The surface this nanobody covers is a largely hydrophobic stretch of helices, edged by loops and a few charged side chains. It belongs to a Caenorhabditis SXP/RAL-2 family protein with an Ani s 5-like cation-binding domain.

Target sequence: MINILLVDNFLISFKRMPEKKEELLAAGLSSEAADGIIRIGEEAEEKAARIGQPKNVLDAIGRIGTLLKDLDTFIKTQSKQDQEAFKKVMEKKKAEMEAAAKK

Starting nanobody: QVQLQESGGGLVQPGGSLRLSCAASGFTSAITHDSWVRQAPGEGREWVSDISRNGAIIFYADSVKGRFTIARDNVKNTLYLLMDSLKSDDTAVYYCARGEVYLDMFDITYKIHWGQGTQVTVSS

Co-folded model of the target and the binder:
């Protein structure tokens, strides 16, 4: 069990995004950009499995920050179309997290 | 715009019990966690306990583990700290705190809101 549920609605939803290539393609991302995004998410999950559960909230936030930095670095190597499509994916994810947190 | 107000502190004998409450008001970002933090005279702040918004992740400092219980009532928007088997070393001002996580594209920001504190004194 991943113990990053402290920011649960955001972290769980964000981590599941790389596992849904069809959604990334539908958002306008190229297959290459979608594959890279999924790879980065999978690498973060593999690291979490080796390291174990976050020790506290700050540890969990730090891991999210690293993931976001890796995604930012990667997407900047992709086409302008890919960058704009991913920006919209991220904005939508943020809005979903904010809506879910109000429940 | 988050406002936090603690209550329930007081004077108690060693071995006694207290329940602290923290009423929260105002709307915040989508992602939060709540903490109890204490500060004894002349010492720094010690994170006593921490709870995620949905209650799934709970932390206790070793100094209070087994004696203190954190709980949250999301209907009342109220955080609790149940303190049992109190010792003189537990004497401190107890603060509730709410941490907020903000995401803006690839930037993550963390902010902490503090209550004003409630005094707990354990003395014979």
């Amino acid at each position: 069990m991943i113990n990053i549920l402290l920011v649960d609605n955001f972290l769980i939803s964000f981590k599941r995004m790389p596992e849904k290539k069809e959604e990334l393609l539908a958002a306008g991302l190229s297959s290459e950009a979608a594959d890279g995004i999924i790879r980065i998410g999978e690498e973060a999950e593999e690291k979490a499995a080796r390291i174990g559960q976050p020790k506290n909230v700050l540890d969990a936030i730090g891991r999210i920050g690293t993931l976001l930095k890796d995604l930012d670095t990667f997407i900047k190597t992709q086409s302008k179309q890919d960058q704009e499509a991913f920006k919209k994916v991220m904005e939508k994810k943020k809005a979903e997290m904010e809506a879910a947190a109000k429940k | 715009q988050v406002q936090l107000q603690e209550s329930g502190g007081g004077l108690v004998q060693p071995g006694g019990s207290l329940r602290l409450s923290c009423a929260a008001s105002g709307f915040t970002s989508a992602i939060t966690h709540d903490s109890w933090v204490r500060q004894a005279p002349g010492e720094g702040r010690e994170w006593v306990s921490d709870i995620s918004r949905n209650g799934a992740i709970i932390f206790y400092a070793d100094s209070v583990k087994g004696r203190f219980t954190i709980a949250r009532d999301n209907v009342k928007n109220t955080l609790y700290l149940l303190m049992d088997s109190l010792k003189s070393d537990d004497t401190a001002v107890y603060y509730c705190a709410r941490g907020e996580v903000y995401l803006d594209m690839f930037d993550i920001t963390y902010k902490i809101h503090w209550g004003q504190g409630t005094q707990v004194t354990v003395s014979s």

Numbering runs sequentially along each chain. Initially, the binder's CDR1 and CDR2 loops mainly meet the target's N-terminal segment, while CDR3 lies across the helices from target Leu58 to Lys94. All structures and binding effects here come from computation, not measurement. Each mutant is built on the parent, the best design so far.

## Mutant 1

The way I see it, A30G with M105G and F106L is a predicted loss for binding. The parent's Phe106 rests against target Leu71, Asp72, Ile75 and Phe86, and its Met105 against target Lys87. Smaller side chains may sacrifice packing, but the mutant has no reliable model to check.

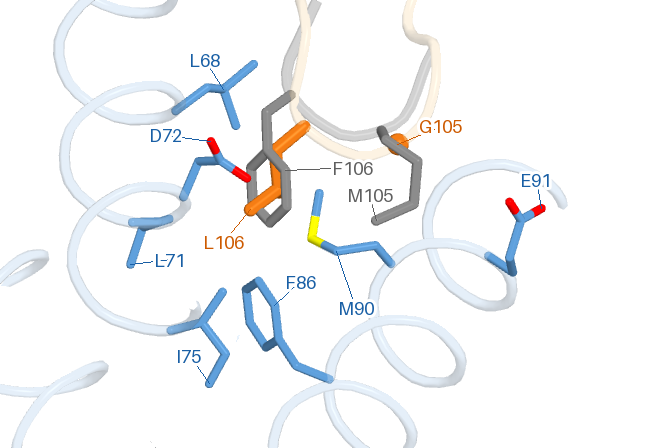
F106L and M105G near target Leu71, Phe86 and Met90, with old side chains gray, new ones orange and target residues blue. These views use one predicted model apiece and draw its polar contacts as dashes; some don't hold up in repeat predictions, and the text doesn't count them.

## Mutant 2

Predicted affinity for I51P, F106T and Y110T is compromised. The parent's Tyr110 covers target Leu58 and Ile61, so two interface rings give way to small, polar threonines. Proline could also distort CDR2, though the mutant's placement is uncertain.

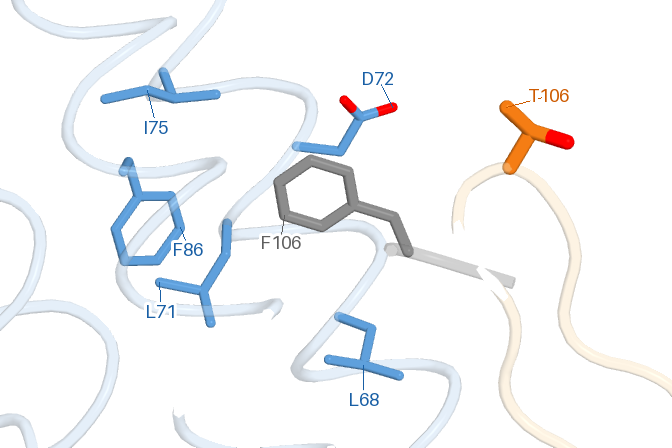
F106T, laid onto the parent's pose, near target Leu71, Ile75 and Phe86.

## Mutant 3

Should the binder carry V101I, L103I and M105G, its affinity is expected to hold steady. In the parent, which stays, Val101 meets target Ile61 and Leu103 meets target Phe10. Isoleucine plausibly preserves that greasy character, although the new contacts are unresolved.

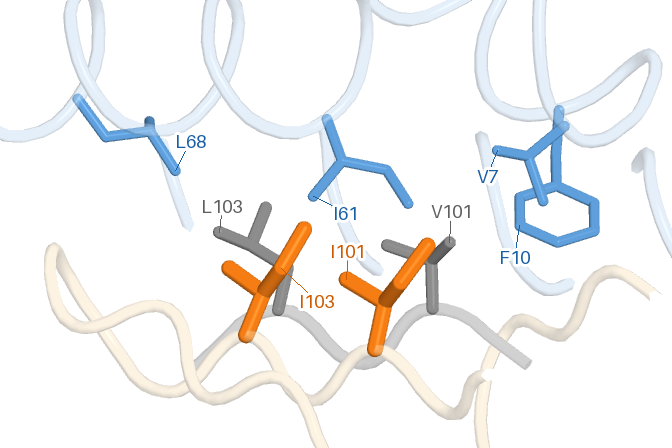
L103I and V101I near target Phe10, Ile61 and Leu68.

## Mutant 4

Seemingly, the S52D, N54H and F106D mutant has lower predicted affinity than the parent. Binder Ser52 and Asn54 only graze the target, whereas position 106 sits among hydrophobic target residues and beside Asp72. Aspartate there may suffer both burial and repulsion, but no dependable structure confirms it.

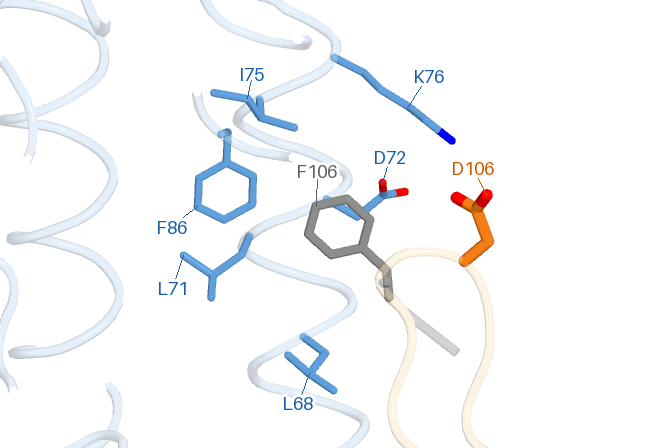
F106D near target Leu71, Asp72 and Phe86.

## Mutant 5

Together, H33F, V101I and M105G make predicted binding much stronger. Binder His33 lay against target Leu6 and Val57; Phe33 covers Val57 and Leu58, a nonpolar pair that should suit its ring. Binder Ile101 keeps the contact with target Ile61, Gly105 gives up target Lys87, and framework Trp47 picks up target Asn56 and Leu58.

Comparison with mutant 3 points toward H33F, although L103I could have masked a gain there. All three edits carry forward into the new parent.

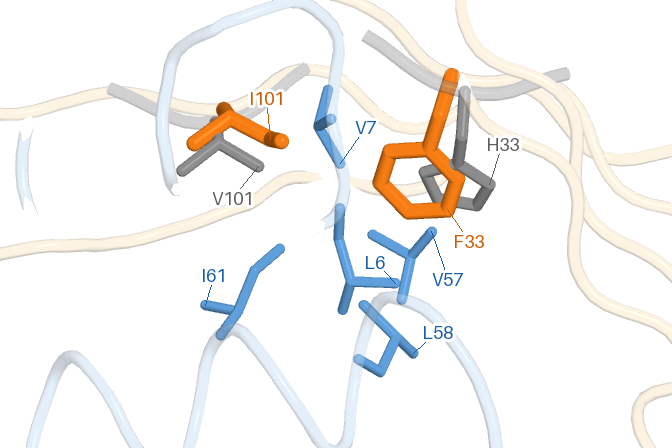
H33F and V101I near target Val57, Leu58 and Ile61.

## Mutant 6

With S52V, A56L and I57L, the binder is predicted to bind more strongly than the parent. The pose shifts, and binder Leu57 settles against target Leu11, where isoleucine only skimmed Leu5 and Leu6. Binder Val52 brushes target Val57, Ile101 gains target Phe10, and Leu56 finds no steady partner. Better hydrophobic packing may explain the gain, and this mutant becomes the parent.

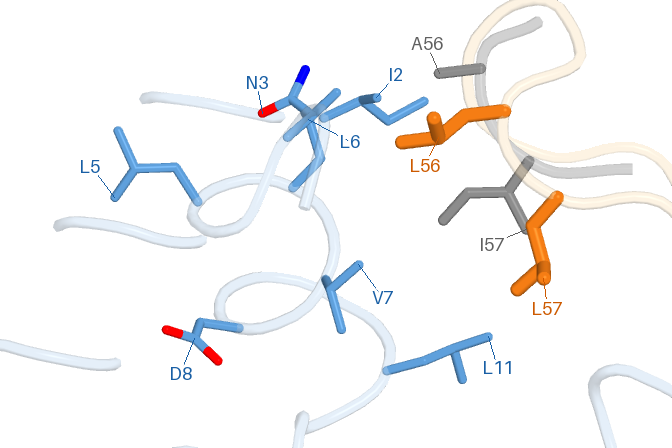
I57L and A56L near target Leu5, Leu6 and Leu11.

## Mutant 7

As I read the prediction, V52L with L57Y and F106V is a non-event for binding. Binder Leu52 reaches target Phe10, and Tyr57 hydrogen-bonds to the backbone of target Leu6. Meanwhile, Val106 loses target Leu71 and Met90, and binder Leu103 loses its backbone hydrogen bond to target Lys94. Gains and losses may cancel, and the parent stays.

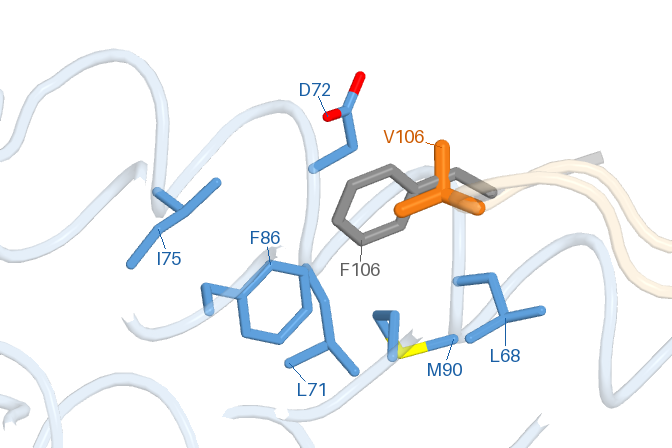
F106V near target Leu68, Asp72 and Phe86.

## Mutant 8

Computed affinity for R53L, G105R and Y110G is severely compromised. The parent's Arg53 and Gly105 make only glancing contacts, so stripping the Tyr110 ring from target Leu58 and Ile61 is a natural suspect. Without a trustworthy pose or separate edits, that remains a guess.

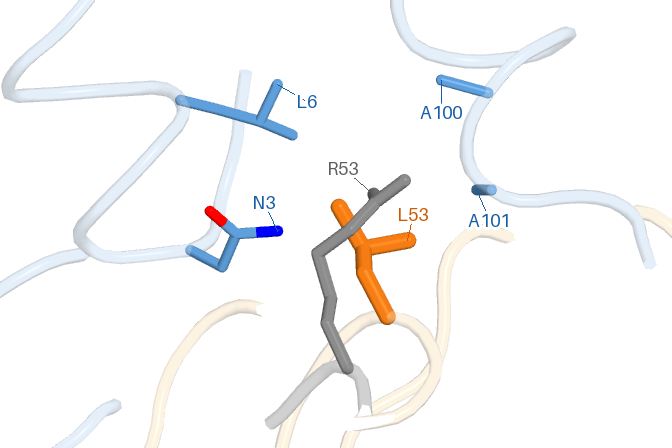
R53L near target Ala100 and Ala101.

## Mutant 9

Should the binder carry S29I, F33R and V52F, its modelled affinity falls sharply. Arginine puts a charge where binder Phe33 covered target Val57 and Leu58, and a ring at binder position 52 might crowd the same spot. Both ideas are tentative, since the mutant cannot be placed reliably.

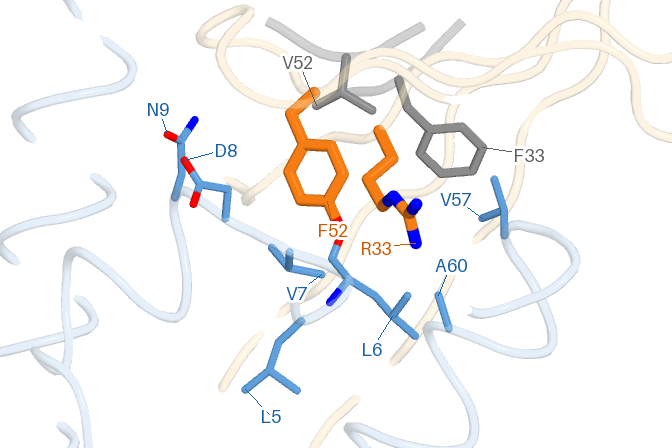
F33R and V52F near target Leu6, Val57 and Ala60.

## Mutant 10

The I31V, F106Y and I108F mutant seems, by prediction, to have lower affinity than the parent. The shorter Val31 loses target Phe10, and Tyr106 loses target Leu68 and Leu71, perhaps because its hydroxyl suits them poorly. Phe108 keeps isoleucine's partners, but nearby binder Tyr110 comes off target Ile61.

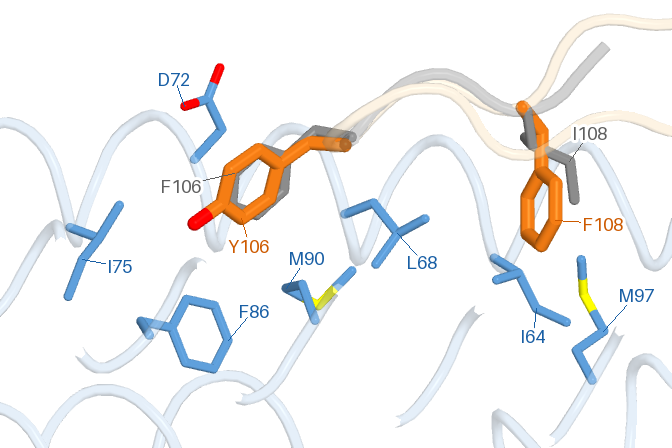
F106Y and I108F near target Ile64, Leu68 and Phe86.

## Mutant 11

S29D, D50L and I108L make predicted binding much weaker. The parent's Asp50 hydrogen-bonds to the backbone of target Val57, which a leucine side chain cannot do. The pose shifts, and binder Phe59 leaves target Pro54 and Lys55. Leu108 keeps the old contacts and adds target Gly65, so the loosened hold on the target loop seems the likelier cause.

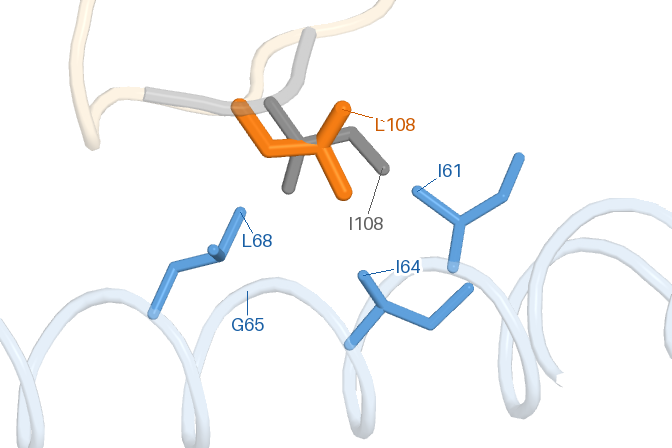
I108L near target Ile61, Ile64, Gly65 and Leu68.

## Mutant 12

Evaluated with S29E, I31W and I101L, the binder is predicted to bind more weakly than the parent. Binder Ile31 nestled among target Phe10, Met97 and Ala101; in the shifted pose, Trp31 has no steady contact, perhaps because of its bulk. Binder Leu101 keeps target Ile61 but also loses Phe10.

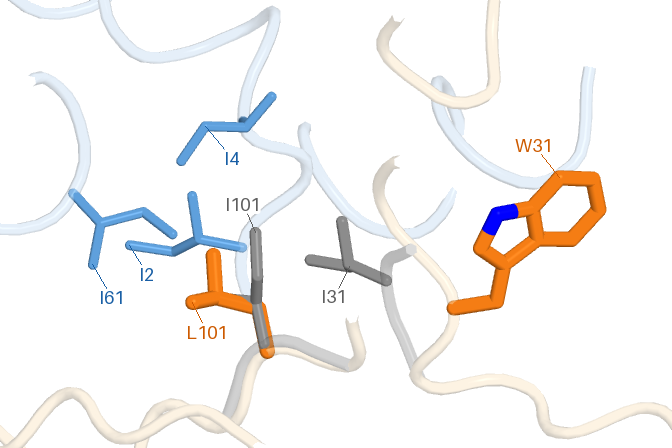
I31W and I101L near target Ile2, Ile4 and Ile61, with the parent laid onto the new pose.

## Mutant 13

The way I see it, A30F with I31W and D50I is a large predicted loss. Phe30 reaches target Lys102, and this time Trp31 holds target Met97 and Ala101, though not Phe10. Ile50 forfeits the hydrogen bond to target Val57, the pose moves, and binder Phe59 leaves target Pro54, Lys55 and Asn56. Again, a weaker grip on the loop may be responsible.

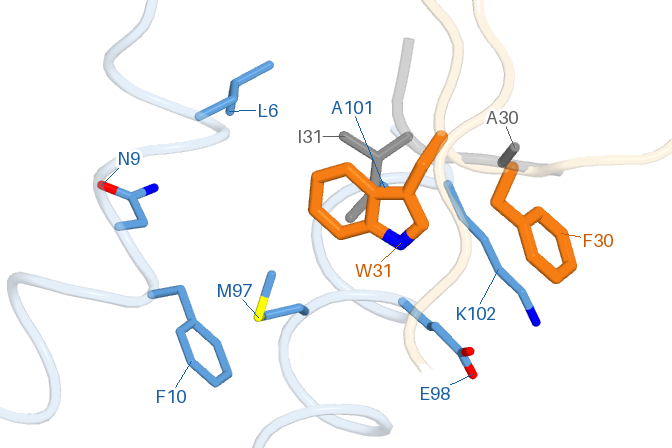
I31W and A30F near target Phe10, Met97, Ala101 and Lys102.

## Mutant 14

Modelled affinity for S29F, V52S and L103I is compromised. Ser52 drops a light contact with target Val57. Ile103 retains the backbone hydrogen bond to target Lys94 but stops packing against it, and binder Tyr110 loses target Ile61. These modest changes do not single out a cause.

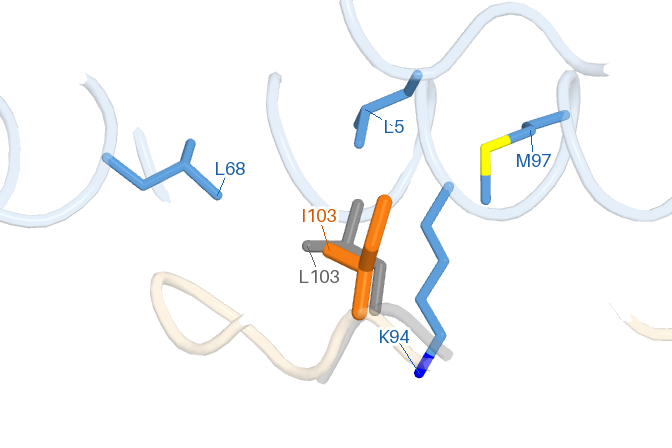
L103I near target Lys94 and Met97.

## Mutant 15

Should the binder carry D50N, L57W and F59M, its affinity is expected to fall. Trp57 lies along target Leu5, Leu6 and Val7 in a shifted pose, while Asn50 and Met59 lack steady contacts. The new packing apparently fails to make up for releasing target Pro54 through Val57.

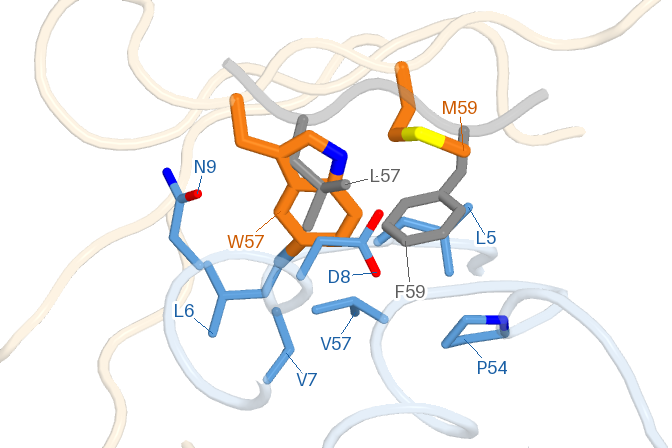
L57W and F59M near target Leu6, Val7, Pro54 and Val57.

## Mutant 16

Seemingly, the D50P, F59D and F106Y mutant has lower computed affinity than the parent. The pose shifts, Pro50 loses the hydrogen bond to target Val57, and Asp59 merely grazes target Gln53. Tyr106 again lacks target Leu68. Any of these losses could contribute.

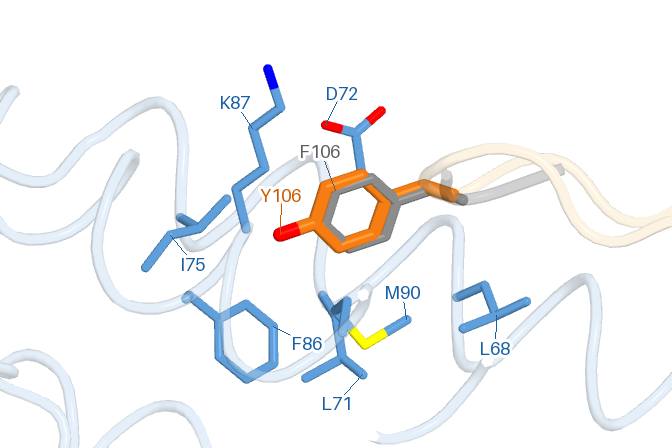
F106Y near target Leu68, Asp72, Phe86 and Met90.

## What the predictions favor

The best design is mutant 6, which carries H33F, S52V, A56L, I57L, V101I and M105G. Its predicted binding is far better than the start's, and its interface is modelled with moderate confidence.

Final nanobody: QVQLQESGGGLVQPGGSLRLSCAASGFTSAITFDSWVRQAPGEGREWVSDIVRNGLLIFYADSVKGRFTIARDNVKNTLYLLMDSLKSDDTAVYYCARGEIYLDGFDITYKIHWGQGTQVTVSS

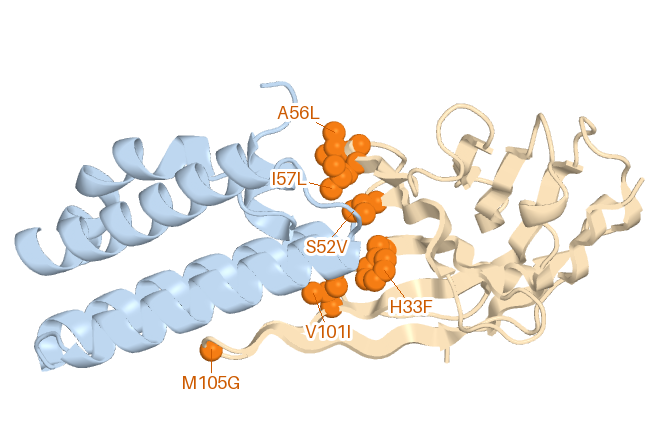
The final complex, with the target pale blue, the binder pale orange and side chains that differ from the start as orange spheres.

Along the target's helices, the predictions favor hydrophobic side chains on CDR3. Binder Ile101, Ile108 and Tyr110 surround target Ile61, Phe106 covers the patch around target Leu71 and Phe86, and Leu103 adds a backbone hydrogen bond to target Lys94. In CDR1, a medium-sized Ile31 bridges target Phe10 and Met97.

Around target Pro54 to Leu58, they favor the binder's aromatic Phe33, Trp47 and Phe59, with Asp50 as a polar anchor to the target backbone. Binder position 105 can do without a side chain.

Because the edits come in groups, the warnings are inferences. The predictions disfavor replacing binder Asp50 or Phe59, putting tryptophan at 31 or arginine at 33, adding polarity at 106, and removing the ring at 110. A smaller hydrophobe at 106 breaks even only in a mutant that also gains contacts elsewhere.